Biochemist: Which surface of the bacterial hydroxyphenylacetyl-CoA thioesterase PaaI does this 91-residue minibinder cover?

The target is: MTDVQPVPTDPQALAEAVTAAMWSRDRTAQSLGMRIESVGPGRATVRMTVRGDMVNGHHICHGGLIFTLADTAFAYACNAYNRNTVASGCNIDFVATGREGDTLQAEAVERTLAGRTGVYDVTVRDSAGNTIALFRGKSYRISGEVIAGLAAENA

The starting binder is: GLDLTEEEFASSERAFIAILEMYGPRPLFKTAARLARRKDPKNPDSPYMRLVRRLAREAEGMDLDGLRRLVRRMFREFRRIQRAQQRARRQ

Computed backbone of the complex, before any changes:
Amino acid sequence: MTDVQPVPTDPQALAEAVTAAMWSRDRTAQSLGMRIESVGPGRATVRMTVRGDMVNGHHICHGGLIFTLADTAFAYACNAYNRNTVASGCNIDFVATGREGDTLQAEAVERTLAGRTGVYDVTVRDSAGNTIALFRGKSYRISGEVIAGLAAENA
Amino acid sequence: GLDLTEEEFASSERAFIAILEMYGPRPLFKTAARLARRKDPKNPDSPYMRLVRRLAREAEGMDLDGLRRLVRRMFREFRRIQRAQQRARRQ
Repeated sequence: MTDVQPVPTDPQALAEAVTAAMWSRDRTAQSLGMRIESVGPGRATVRMTVRGDMVNGHHICHGGLIFTLADTAFAYACNAYNRNTVASGCNIDFVATGREGDTLQAEAVERTLAGRTGVYDVTVRDSAGNTIALFRGKSYRISGEVIAGLAAENA
Repeated sequence: GLDLTEEEFASSERAFIAILEMYGPRPLFKTAARLARRKDPKNPDSPYMRLVRRLAREAEGMDLDGLRRLVRRMFREFRRIQRAQQRARRQ
């Protein structure tokens, strides 16, 4: 019997590689001071500190920027398999305010992945752990790979 | 194998620099091995795989600037290997 070891698969390493590639080109997330805290297959956690230029006259974070934070976490989670993936629809519910100077965390988790379509839930929390927003994204896989030449992982 | 265009080589080189900077040399070389396997999937000892293994050994003890130069060298060599294989296929 020939002792041939199987070629290893490493979904975590692929998710990290894809994240680094996307991050290097993500001018929006970088300009907003976002940081990727963690990633994995179908998951991502992103944080953003609410700056003075992100608040309204009541010193609360603009809802559009909370949406952008959640959408960013969603994007890294759904692309983590190295299949180019775009949003086909999103919904957000704002539960509480984000305050100037606080750090908001968005945690995206995959709920289902069937064919080209996925569903991801994102919870945005403040530094005290209070829920700021609940987001659901529907993803759609399009042609191509985020990093050309790497094998994509199936879900 | 998988032939990359020059645009794909340049984009992948930037991605590999980003992997190195964000996650360090271990994930970098795991990703390099994955790419090398895709470029010649029927040969586990392809010129691409031999290059990746050699550069992983050379990388020991290098600082970040050295590792960046090593990534750039790896992609120069990947291009050379691909061109040589393309010439051999046409002959």

Structural biologist: Mainly the target helix around A17 and A20, and the C-terminal loop from E145 to E153. The binder's first two helices lie against them. All structures and binding outcomes here are computational estimates, with no measurement behind them. Each design is compared with the baseline, the best one so far.

Biochemist: What does the binder substitution R34V do?

Structural biologist: Predicted affinity decreases. Arginine touches target L14, L150 and A151, hydrogen-bonds to the A151 backbone and pairs with E153. Short, nonpolar valine keeps only L150, and binder K30 also loses its salt bridge to target D10.

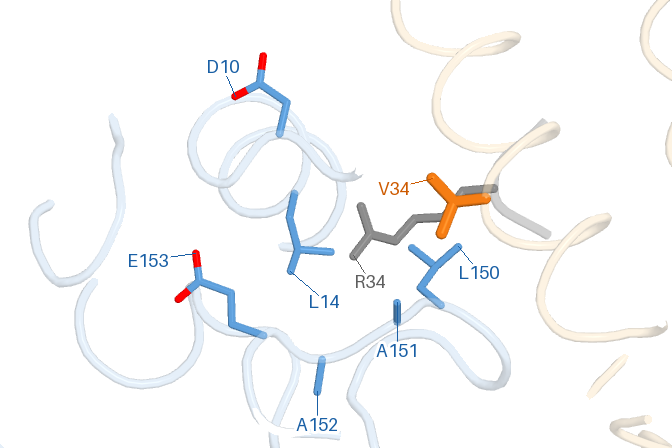
R34V is shown with the old side chain gray, the new one orange and target residues, including L150, A151 and E153, blue. Throughout, dashed lines are the polar contacts of just the one model drawn; only those that persist from model to model count as bonds in the text.

Biochemist: How about L4F+Y23S+K30E?

Structural biologist: It is far less likely to bind, by the model. Originally, binder L4 meets target A148, Y23 meets target E16 and A20, and K30 pairs with target D10. Glutamate might repel D10, but no reliable arrangement emerges, and the three effects can't be separated.

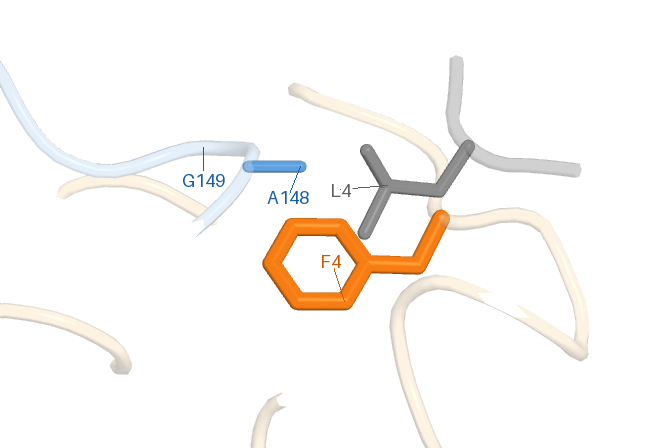
L4F is shown with target A148 and G149.

Biochemist: And Y23F?

Structural biologist: Predicted affinity is about unchanged. Phenylalanine still rests against target E16 and A20, suggesting that the hydroxyl is dispensable.

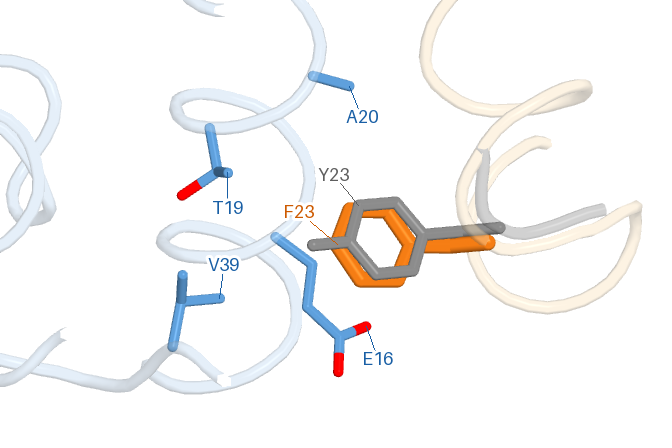
Y23F appears with target E16, T19, A20 and V39.

Biochemist: What happens with A18M?

Structural biologist: It is predicted to bind far worse. Binder A18 sits against target A20, and with methionine the binder can't be placed reliably. Two facing alanines probably leave little spare room.

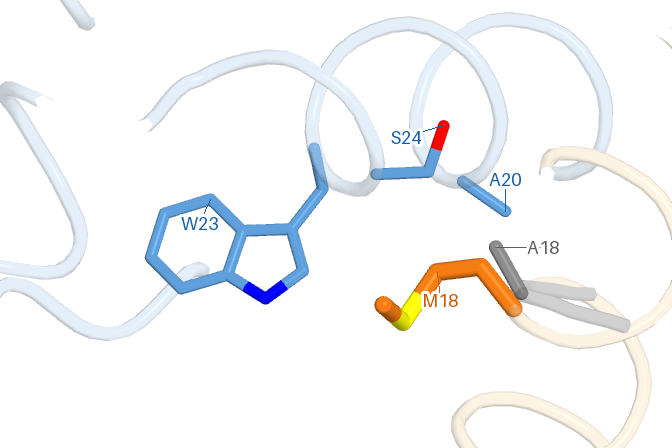
A18M is drawn with target A20, W23 and S24.

Biochemist: What about A15G+K30A+T31A?

Structural biologist: That design underperforms badly in silico. The original side chains contact target I147, D10 and L150, respectively. Trimming all three may remove too much surface, and glycine can loosen a helix, but the new contacts are uncertain.

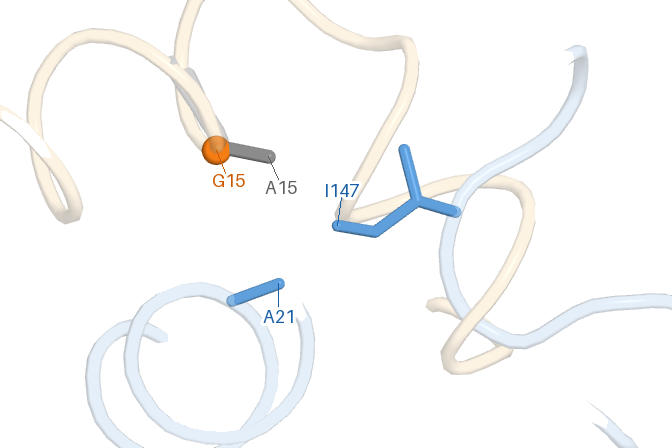
A15G is overlaid on the earlier design's pose, with target A21 and I147.

Biochemist: And Y23E+P27I+L35P?

Structural biologist: The set is predicted to destabilize the complex greatly, leaving no dependable structure. Glutamate replaces a ring beside acidic target E16, which binder P27 only grazes. Proline replaces a leucine touching target G149 and could distort the binder's second helix. No single cause is isolated.

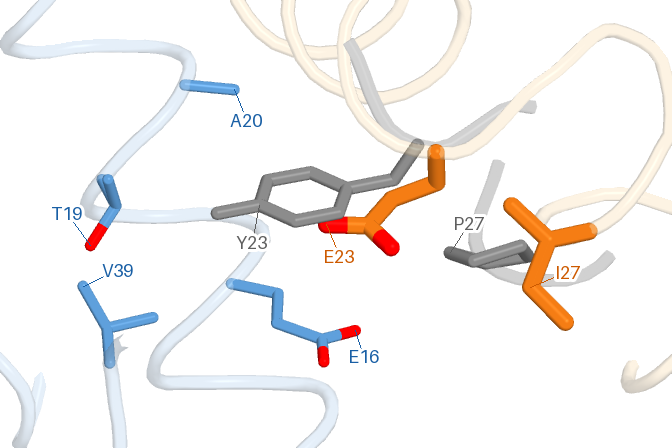
Y23E and P27I are overlaid on the earlier design's pose, with target E16, T19 and A20.

Biochemist: What does E8D do?

Structural biologist: It performs about the same in silico. The shorter acid keeps both the charge and the contact with target A148.

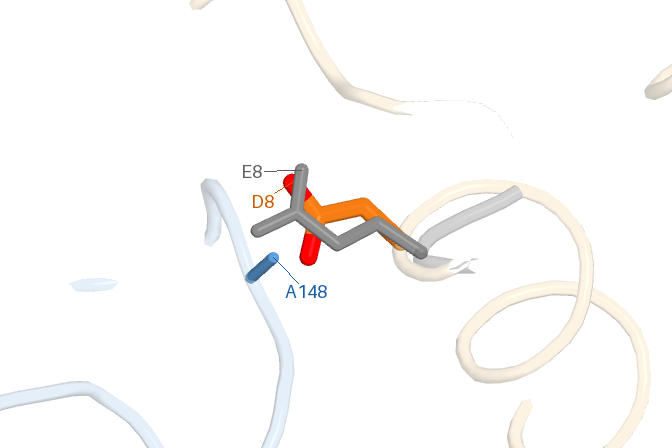
E8D is shown with target A148.

Biochemist: How about A18W?

Structural biologist: Predicted affinity decreases sharply. Alanine's contact with target A20 gives way to an uncertain placement, as with methionine. Both results suggest that bulk doesn't fit here.

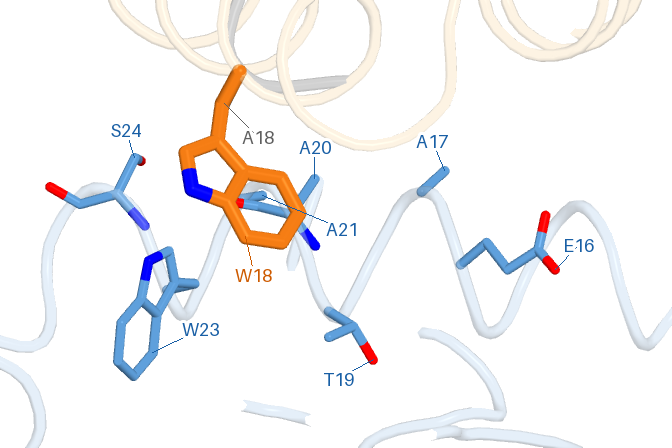
A18W is overlaid on the earlier design's pose, with target residues including A20, W23 and S24.

Biochemist: And Y23F+D65E+Q85R?

Structural biologist: It is about as likely to bind, by the model, so the start remains the baseline. Binder F23 keeps target E16 and A20 and adds T19. The other two positions, in the binder's fourth helix, have no consistent target contact before or after.

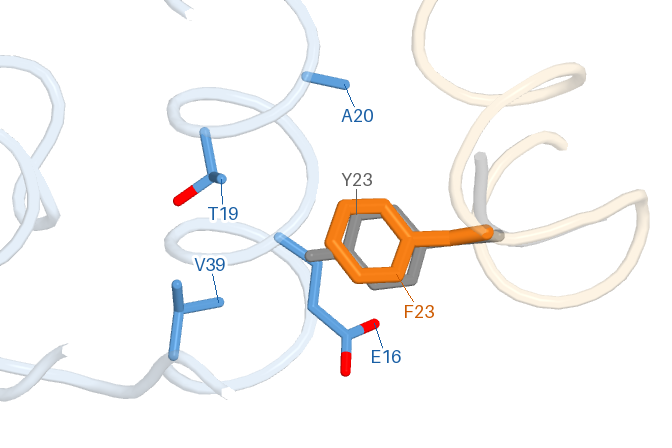
Y23F is drawn with target E16, T19, A20 and V39.

Biochemist: What happens with T31M?

Structural biologist: It is predicted to bind far better and becomes the baseline. From the binder's second helix, threonine reaches only target L150. Methionine also reaches target A13, L14 and A17, so its flexible, nonpolar chain probably fills a hydrophobic gap between the target's helix and loop.

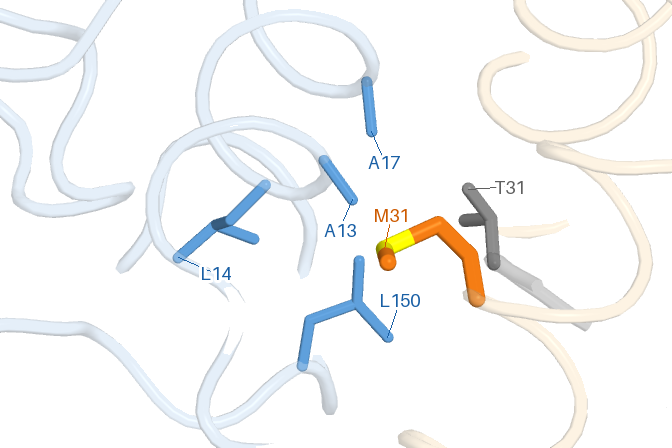
T31M appears with target A13, L14, A17 and L150.

Biochemist: What about R34Y+L35T+R37Y?

Structural biologist: Predicted affinity decreases steeply. Binder Y34 abandons arginine's network for target T9 and the D10 backbone. Binder T35 only brushes target G149, where leucine rested, and Y37 keeps target P6 but loses V7. A looser hold on the C-terminal loop is a plausible cause.

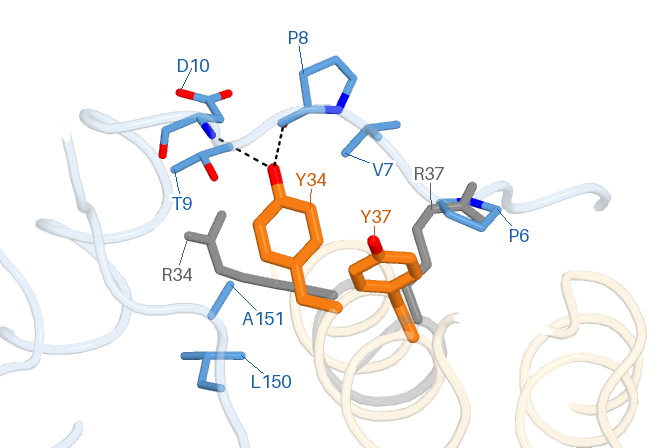
R34Y and R37Y are shown with target P6 through D10, L150 and A151.

Biochemist: And S12T?

Structural biologist: Predicted binding holds level. Threonine preserves serine's hydrogen bond to the target A148 backbone and adds contact with I147. Binder K30 loses its salt bridge to target D10, so that pairing may be dispensable.

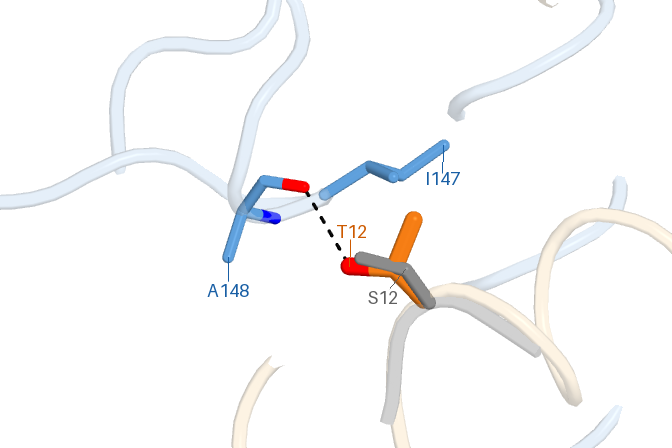
S12T is drawn with target I147 and A148.

Biochemist: How does S12V+A15N+L55S fare?

Structural biologist: It roughly matches the baseline in silico. Valine swaps the hydrogen bond to target A148 for simple contact, while asparagine keeps target I147 and adds A21. Binder position 55 has no lasting target contact either way. The hydrogen bond seems replaceable, though effects could offset each other.

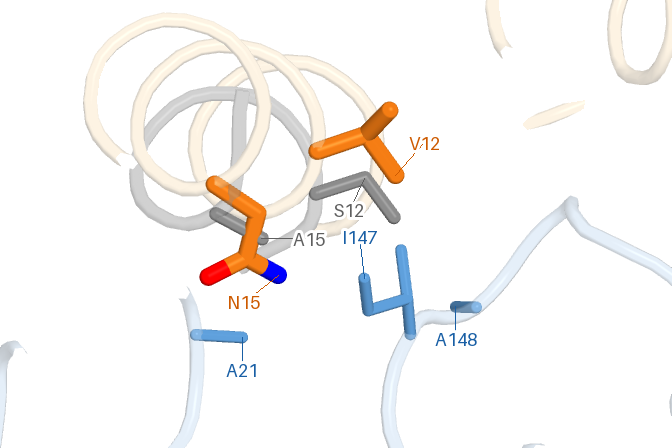
A15N and S12V appear with target A21, I147 and A148.

Biochemist: And E8R+K30Q+L35S?

Structural biologist: By the model, it is much less likely to bind. The old residues meet target A148, D10 and G149, respectively. Altered charges or the lost leucine could matter, but without a trustworthy structure, contacts can't settle it.

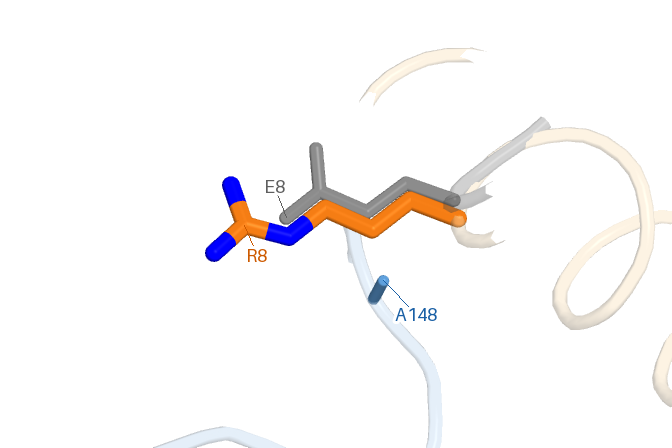
E8R is overlaid on the earlier design's pose, with target A148.

Biochemist: What does R34K do?

Structural biologist: It is predicted to bind far worse. Lysine retains the salt bridge to target E153 and touches L150 and A151, but loses L14 and the A151 backbone hydrogen bond. Charge alone appears insufficient: arginine's broad guanidinium group can engage several partners at once.

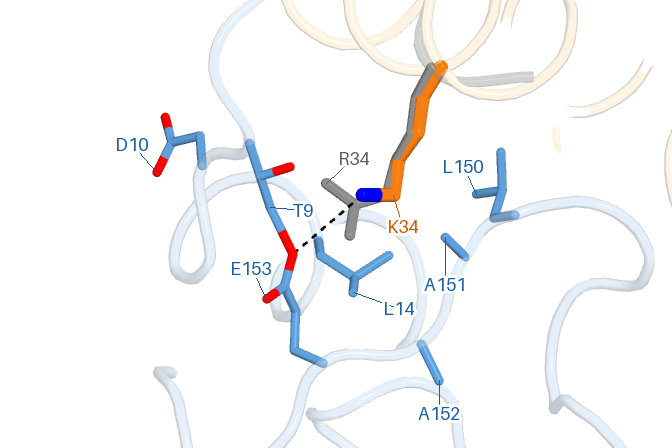
R34K is shown with target residues including L14, L150, A151 and E153.

Biochemist: How about S12I+R37W+R38L?

Structural biologist: It outperforms the baseline in silico, and all three substitutions carry forward. Isoleucine trades the hydrogen bond to target A148 for nonpolar contact. Tryptophan covers target Q5 through P8, where arginine met only P6 and V7, and aromatic rings often suit prolines. Leucine touches target L150 and A151, giving up a salt bridge to E145 and a hydrogen bond to the L150 backbone. This design alone can't assign credit.

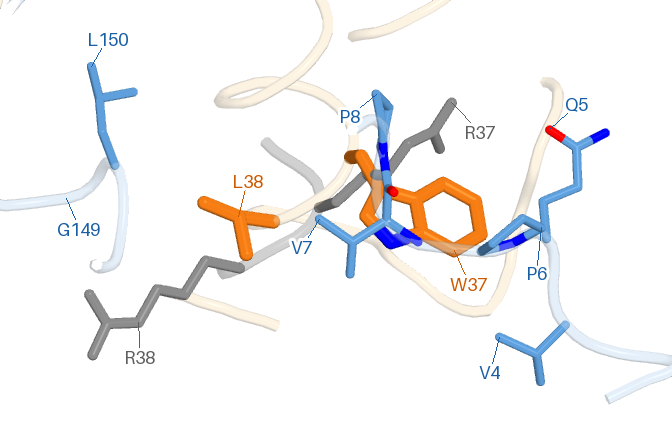
R37W and R38L are drawn with target V4 through P8, G149 and L150.

Biochemist: And L38R?

Structural biologist: Predicted affinity hardly moves, so leucine stays. Arginine regains target E145 and touches G149 and A151 rather than L150 and A151. Since either residue serves, the preceding gain probably comes from S12I, R37W or both.

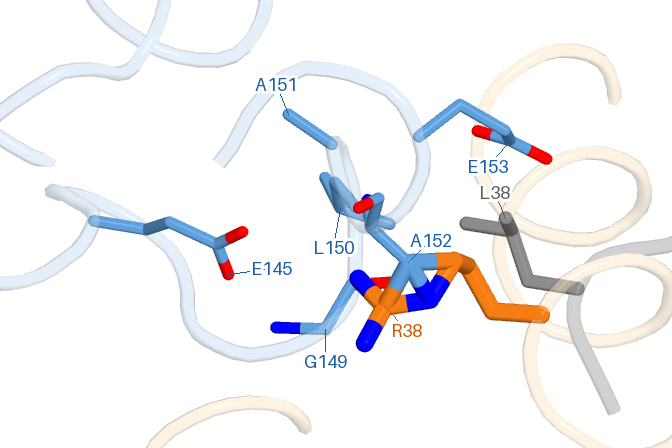
L38R appears with target E145 and G149 through E153.

Biochemist: What happens with P27L?

Structural biologist: It is predicted to stabilize the complex and is kept. Proline scarcely reaches target A13 and E16, whereas leucine settles against both. Binder R34 also regains target L14, and binder L35 regains target G149. Added nonpolar surface or a more regular second helix could explain the gain.

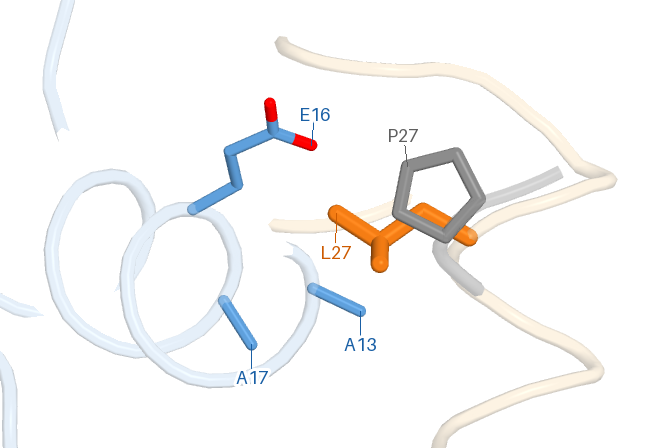
P27L is shown with target A13, E16 and A17.

Biochemist: Which design is best overall?

Structural biologist: The one carrying S12I+P27L+T31M+R37W+R38L. It is predicted to bind far better than the start, with a confidently modelled interface.

Its sequence is: GLDLTEEEFASIERAFIAILEMYGPRLLFKMAARLAWLKDPKNPDSPYMRLVRRLAREAEGMDLDGLRRLVRRMFREFRRIQRAQQRARRQ

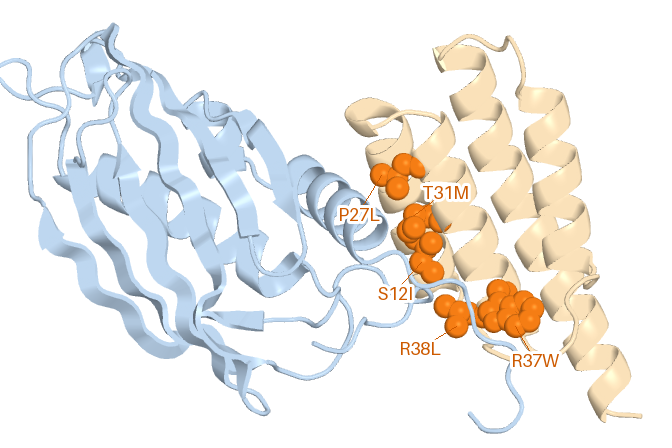
The whole final complex shows the target in pale blue, the binder in pale orange and the side chains that differ from the start as orange spheres.

Biochemist: So what does this target want from a binder?

Structural biologist: The predictions favor a largely nonpolar face spanning the target's helix and C-terminal loop. On the binder, that means methionine at 31 to bridge the two, leucine at 27 against the helix, and arginine at 34 to engage both the loop backbone and target E153. Binder position 18 is best left small opposite target A20, flanked by I19 and M22, which make contacts but are never varied.

Either tyrosine or phenylalanine suits binder position 23, and either leucine or arginine suits 38. Isoleucine at 12 and tryptophan at 37 are favored together.

The predictions argue against bulk at 18 and against replacing R34, even with lysine. Proline or small polar residues at 35, and losing the ring at 23, also look risky, though that evidence comes only from combined substitutions.